# Side-chain swaps in a minibinder against a NIPSNAP domain-containing protein

Target, a NIPSNAP domain-containing protein: MILDERTYAIKPAHVRDYLDLYVREGMELQVSHLGHLIGWFTTDTGVVNEVVHMWRFEDAGDRERRRAAMEADPAWQAFRAKAAPYVLEMRSRILRPTAFSPLR

Starting minibinder, 92 residues: SRMRRIAREAKEAAVALFEELLGGKPPERVELTVEDGVVARLRARRGENSMAFALTASGEVAQNMRFPGSGIDLEEEMSRLERLLLDVVRAN

Predicted starting complex, target first:
Amino acid sequence: MILDERTYAIKPAHVRDYLDLYVREGMELQVSHLGHLIGWFTTDTGVVNEVVHMWRFEDAGDRERRRAAMEADPAWQAFRAKAAPYVLEMRSRILRPTAFSPLR
Amino acid sequence: SRMRRIAREAKEAAVALFEELLGGKPPERVELTVEDGVVARLRARRGENSMAFALTASGEVAQNMRFPGSGIDLEEEMSRLERLLLDVVRAN
């Protein structure tokens, strides 16, 4: 099992608009392709105007296959075109659980 | 070495993509390191724009892209960079 942790820096004063767009037009599409949403968060302290979301996959191949299917979906492409102006910076990293992690 | 070759080719791919995203303007600063012989790290910058990755020989990727005010589809371009980096690993 691996986690894809994604962090987006959203245009100032536009986090709510971005989240509304995501829930309305993107979230069900993304969940239908990626399968296991662990969580979606906004920052409370530290760097403001960021969202953090994490997705669970069986392995790197599972992630690659699911993300490729999502990227090929015209509905997802249409959502991305609307969302792109909101996102100023994007980070991702892959996490592996420790032996003692409750999520394994 | 294999990891140094991976790092060099990954740098070339990342810098080419950076230049494409900025309409032909190359990065003003590029830092490339190979940590402990196992992780290649790159950071490329021009003004407020930046691209960074960490890449292992097994194909583990971490990335950061910052292109504010450009309207660039960062989801697409991060997926593009990831594919380019994995191609480099798989070719070596």

The site combines a target strand, L88 to I94, with neighbouring strand residues R6 and Y8 and helices bearing R63, E64, R67, E71 and R80. The binder pairs its fourth strand with the target strand, backbone to backbone, while the following loop and its second helix cover the adjacent surface.

Every structure and binding outcome described here is computed, not measured. Each mutant is made from the best design so far, called the parent, and compared with it.

## R90→H

Q: What does histidine do near the end of the binder's second helix?

A: R90→H lowers predicted affinity, so the parent stays. Arginine forms a salt bridge with target E64, whereas the shorter, mostly neutral histidine finds no steady partner. The bridge from binder R83 to target E71 also disappears.

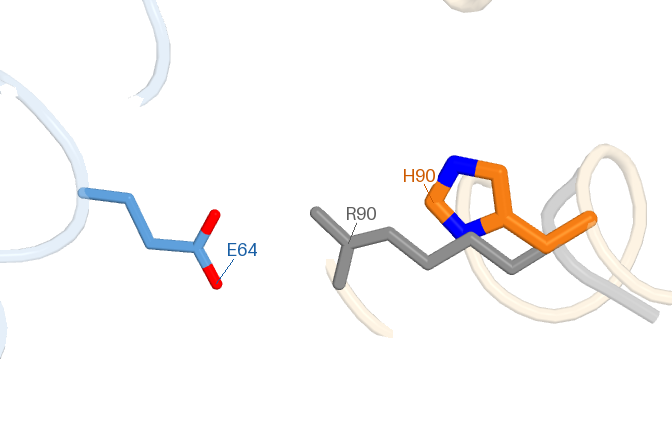
R90→H beside target E64, with the old side chain gray, the new one orange and target residues blue. Here and below, any dashes link polar atoms that lie close in one sampled model; the description keeps to bonds found in a majority of the models.

## M78→R + R90→K

Q: How does the second helix take this pair of swaps?

A: With M78→R + R90→K, predicted affinity is far lower, and both are dropped. In the parent, M78 rests against target M90, R91 and S92, and binder R90 pairs with target E64. The mutant cannot be placed reliably on the target. Burying a charge at 78 is a plausible cause, but neither swap is tested alone.

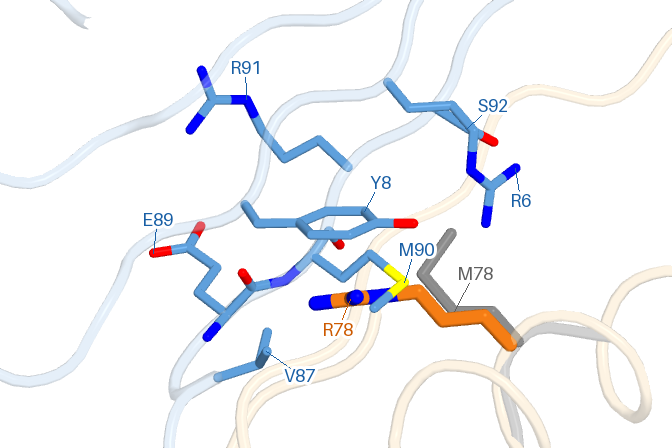
M78→R, laid onto the parent's pose, near target M90, R91 and S92.

## E75→T

Q: What happens with threonine early in the second helix?

A: E75→T underperforms badly in silico and is discarded. Glutamate forms salt bridges with target R6 and R67, hydrogen-bonds to target Y8 and lies against target R80 and M90. The mutant has no dependable binding pose, perhaps because threonine is too short to reach across this pocket.

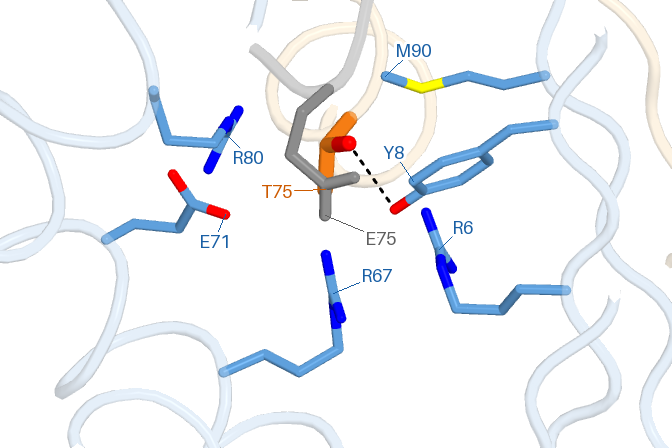
E75→T among target R6, Y8, R67, R80 and M90.

## D73→G

Q: How does glycine fare in the loop before that helix?

A: Predicted affinity decreases sharply with D73→G, so aspartate stays. It sits against target R80 and A84 and pairs with the arginine's charge. Glycine only grazes target A84, and it may also loosen the loop.

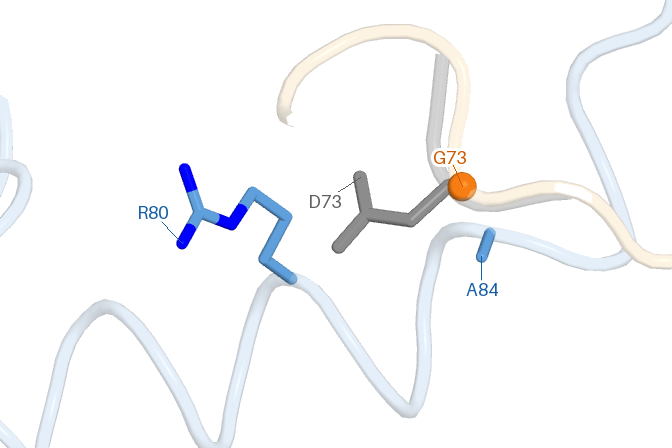
D73→G with target R80 and A84.

## R66→Y + R83→Q

Q: What follows from replacing arginines in both the fourth strand and the second helix?

A: R66→Y + R83→Q is predicted to diminish binding greatly, and neither swap is kept. Tyrosine still touches target E89 but cannot form arginine's salt bridge. Glutamine gives up the bridge to target E71 and merely brushes target E64. Binder P68 also leaves target L88. The cost cannot be divided between the swaps.

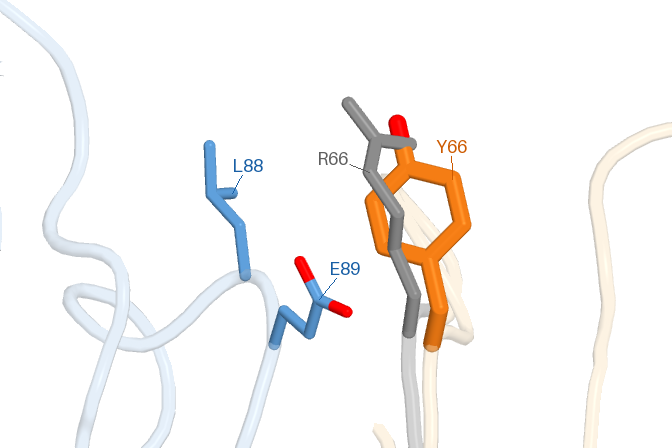
R66→Y beside target L88 and E89.

## L74→F

Q: What does an aromatic ring do at the start of the second helix?

A: Predicted affinity is much lower for L74→F, and leucine remains. Both side chains contact target V87, L88, E89 and M90, so the contacts do not explain the loss. The rigid ring may fit this surface less well.

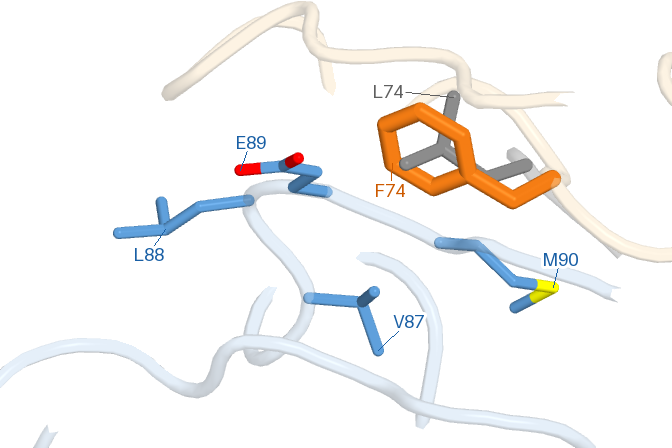
L74→F against target V87, L88, E89 and M90.

## L74→R

Q: How does arginine fare at the same position?

A: L74→R strongly underperforms in silico and is set aside. Leucine nestles against target V87 through M90, while the mutant yields no trustworthy pose. A long, charged side chain probably suits this largely nonpolar patch poorly.

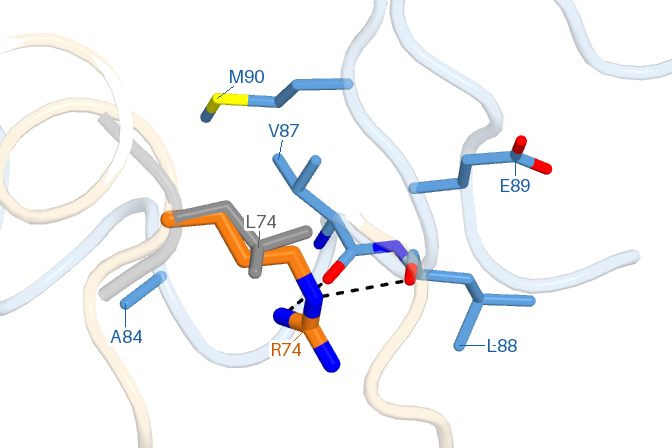
L74→R near target A84 and V87 through M90.

## N64→R

Q: What does arginine do midway along the fourth strand?

A: N64→R leaves predicted affinity about the same, and the parent stays. Arginine loses asparagine's hydrogen bond to target E89 but still lies against target E89 and R91, suggesting that the bond is dispensable.

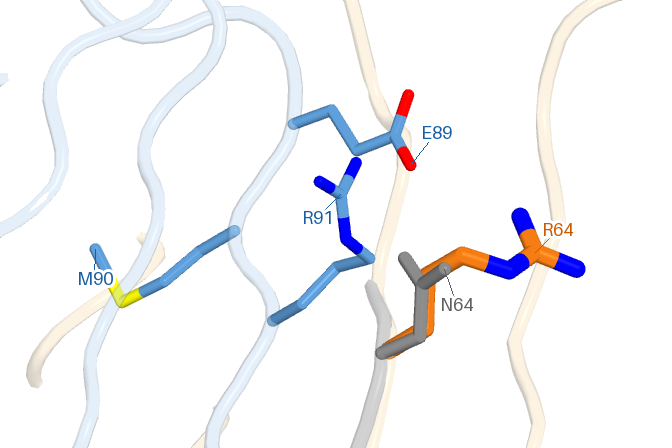
N64→R beside target E89, M90 and R91.

## E60→R + E75→W

Q: What happens when glutamates in the strand and helix change together?

A: E60→R + E75→W is predicted to boost binding, and this mutant becomes the parent. Tryptophan gives up the salt bridges to target R6 and R67, keeps a hydrogen bond to target Y8, and fits against target Y8, Y18, R80, A83, V87 and M90. At binder position 60, a salt bridge with target R96 becomes a close approach of like charges. Fuller packing at 75 may explain the gain, although neither swap is isolated.

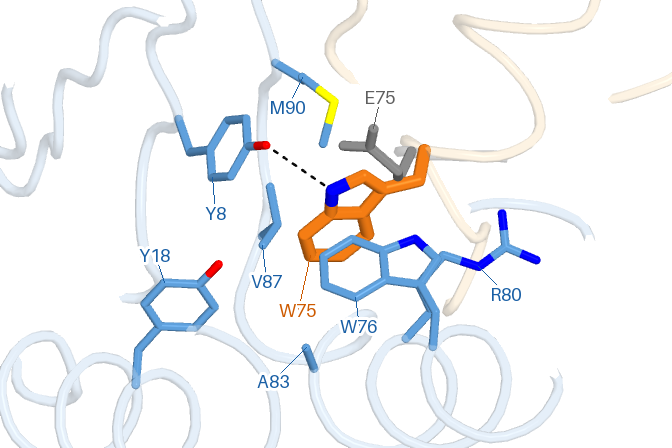
E75→W among target Y8, Y18, R80, A83, V87 and M90.

## N64→H

Q: How does histidine compare with asparagine in the fourth strand?

A: Predicted affinity is essentially unchanged by N64→H, which is not kept. Histidine preserves the hydrogen bond to target E89 and the contact with target E89 and R91, while binder L74 gains contact with target L88. Position 64 appears tolerant.

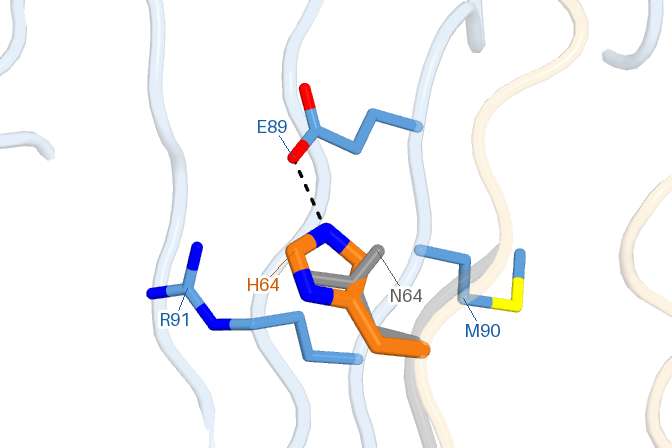
N64→H with target E89, M90 and R91.

## E82→D

Q: What comes of shortening an acid in the middle of the second helix?

A: Predicted affinity increases with E82→D, which is carried forward. Either acid forms a salt bridge with target R63. Elsewhere, binder R60 leaves target R96 and hydrogen-bonds to the side chain and backbone of target S92, though it now approaches the like charge of target R63. Binder R83 loses its bridge to target E71. The gain may come from this rearrangement.

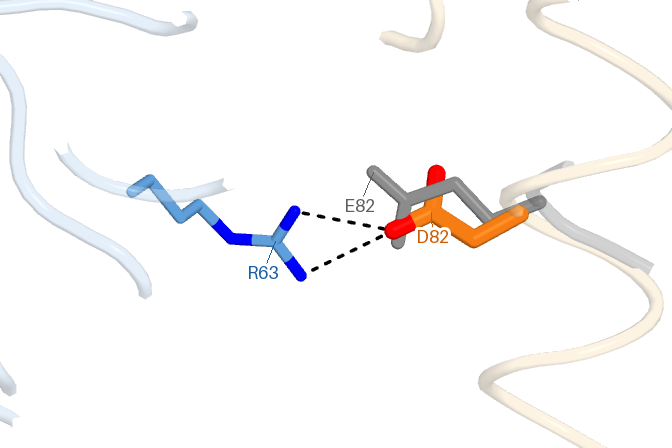
E82→D facing target R63.

## R60→G

Q: What does glycine do at this fourth-strand position?

A: R60→G underperforms in silico, so arginine stays. Glycine escapes the like charge of target R63, but it loses the hydrogen bonds to target S92 and only skims target I94. Those bonds may outweigh the repulsion, and glycine also tends to destabilize strands.

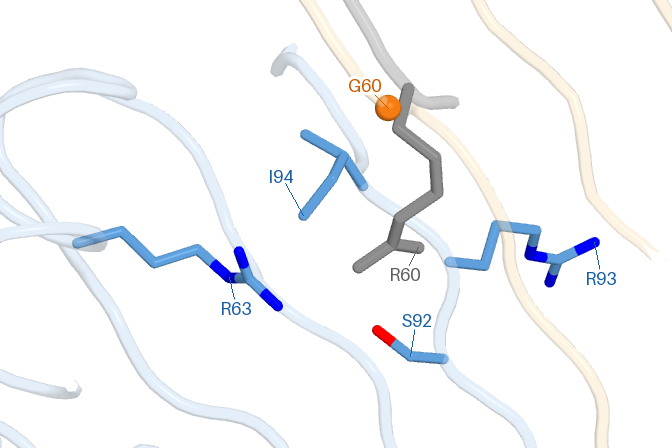
R60→G near target R63, S92, R93 and I94.

## R66→Q

Q: How does glutamine fare at the end of the fourth strand?

A: R66→Q is predicted to diminish binding and is dropped. Contact with target E89 survives, but the salt bridge goes. Binder N64 no longer packs against target E89, and target L88 loses both its backbone hydrogen bond with binder F67 and its contact with binder P68. The charge pair seems to secure this end of the strand.

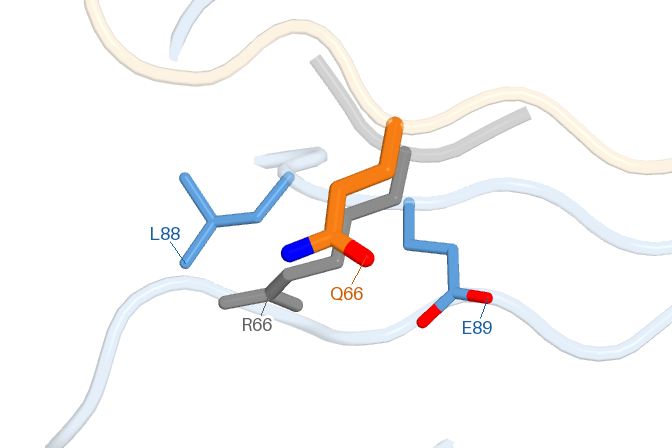
R66→Q next to target L88 and E89.

## D73→T

Q: What happens with threonine in the binder's loop?

A: Predicted affinity is far lower with D73→T, and the parent stands. The salt bridge to target R80 vanishes, and contact with target A84 becomes faint. Binder F67 and P68 lose their hold on target L88, and binder L74 leaves target V87, although binder R60 gains contact with target I94. As with glycine, the result suggests that aspartate anchors the loop.

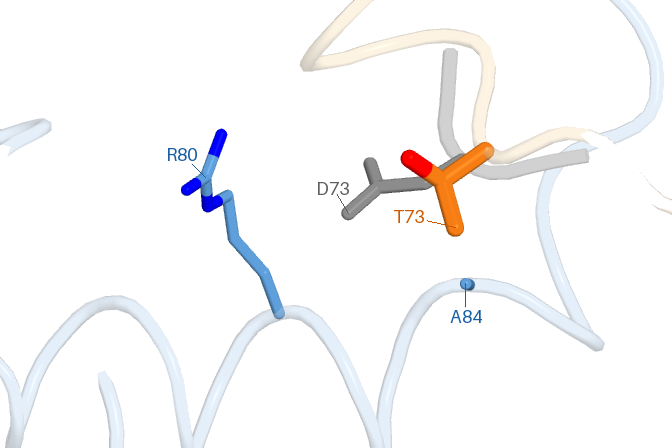
D73→T beside target R80 and A84.

## W75→Y

Q: How does tyrosine compare with tryptophan in the second helix?

A: W75→Y outperforms the parent in silico and replaces it. The hydrogen bond moves from target Y8 to target Y18. The ring still contacts target Y8, R80, A83, A84, V87 and M90, and adds target W76 and F79. Binder R83 regains its bridge to target E71, while binder A62 leaves target R93. Tyrosine's shape and hydroxyl probably match this aromatic pocket better.

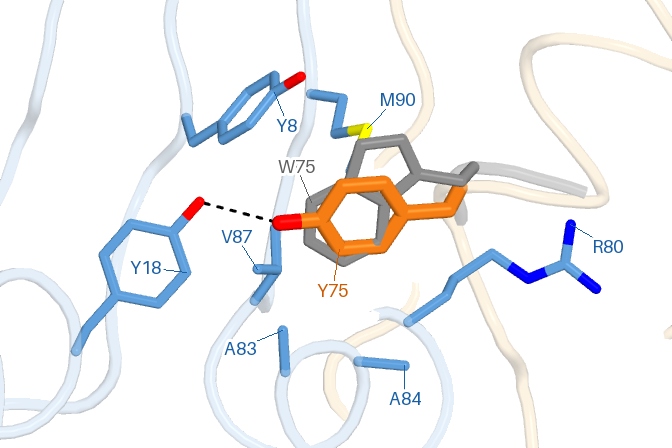
W75→Y among target Y8, Y18, R80, A83, A84, V87 and M90.

## R90→N

Q: What does asparagine do near the binder's C-terminus?

A: R90→N performs about like the parent in silico and is not adopted. Asparagine has no lasting target contact, so the salt bridge to target E64 goes, as does the one from binder R83 to target E71. Neither seems essential in this parent.

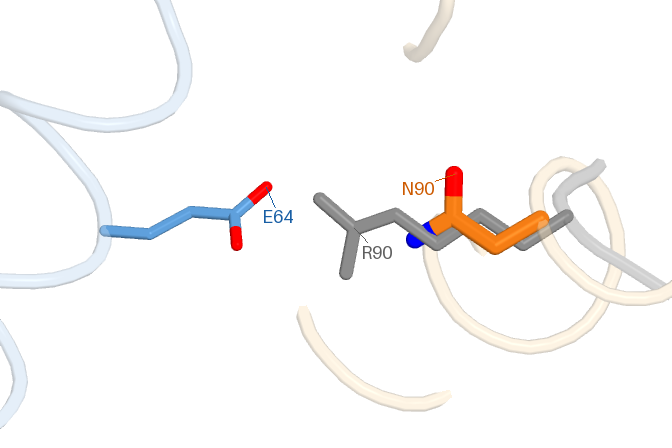
R90→N near target E64.

## R90→H

Q: How does this histidine swap fare in the current parent?

A: This time R90→H leaves predicted affinity about level, and arginine stays. The salt bridge to target E64 gives way to a glancing contact, while binder L86 settles against that glutamate. The swap was costly in the starting design, so its effect apparently depends on the rest of the interface.

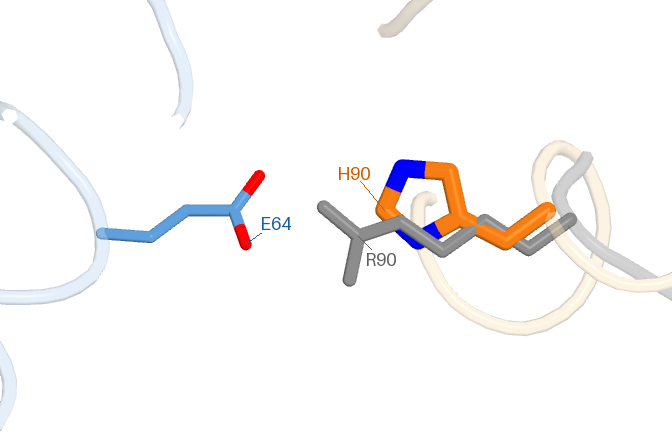
R90→H with target E64.

## D73→E + R90→N

Q: What results from a longer acid in the loop together with asparagine in the helix?

A: Predicted affinity decreases with D73→E + R90→N, and both are discarded. Glutamate retains the salt bridge to target R80 and contact with target R80 and A84. Binder positions 90 and 83 again lose their bridges, and binder L86 meets target E64. Since R90→N alone changes little, D73→E is the likelier cause, though its contacts do not show why.

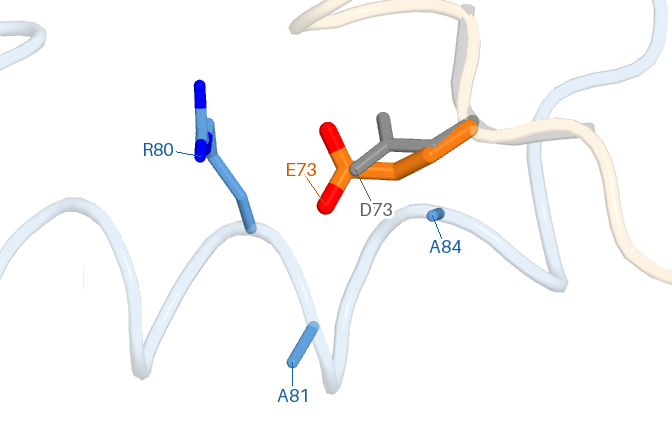
D73→E beside target R80, A81 and A84.

## E60→R + E75→Y + E82→D

The best design overall carries these three swaps. Its predicted affinity is far higher than the starting design's, and its interface is modelled with confidence.

Final sequence: SRMRRIAREAKEAAVALFEELLGGKPPERVELTVEDGVVARLRARRGENSMAFALTASGRVAQNMRFPGSGIDLYEEMSRLDRLLLDVVRAN

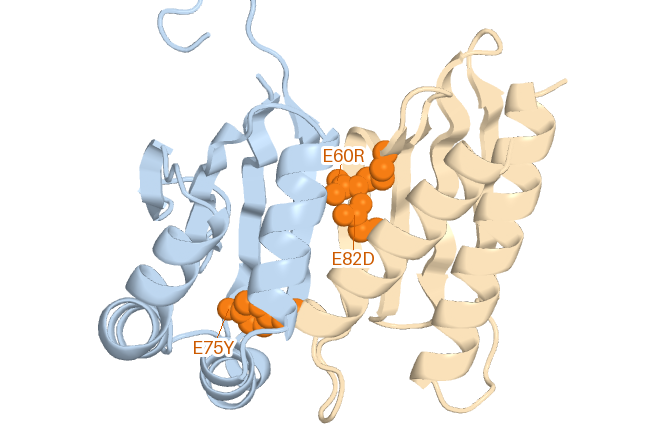
The final complex, with the target pale blue, the binder pale orange and side chains that differ from the start as orange spheres.

## What this target wants from a binder

The predictions favor a paired strand, with binder V61, Q63, M65 and F67 making backbone hydrogen bonds to target I94, S92, M90 and L88, respectively. Beside it, they favor an aromatic residue at binder position 75, preferably tyrosine, which fills the pocket and hydrogen-bonds to target Y18. Binder L74 and M78 supply nonpolar packing around target M90.

The preferred charge pairs are binder D73 with target R80, binder R66 with target E89, and binder D82 with target R63. Aspartate appears to suit both acidic positions better than glutamate. Arginine is favored over glycine at binder position 60. Binder position 64 tolerates arginine or histidine, and position 90 tolerates asparagine or histidine in the final design.

The predictions argue against removing the charge at binder positions 66 or 73, placing phenylalanine or arginine at 74, or shrinking 75 to threonine. Arginine at 78 is also suspect, though it is tested only alongside another swap.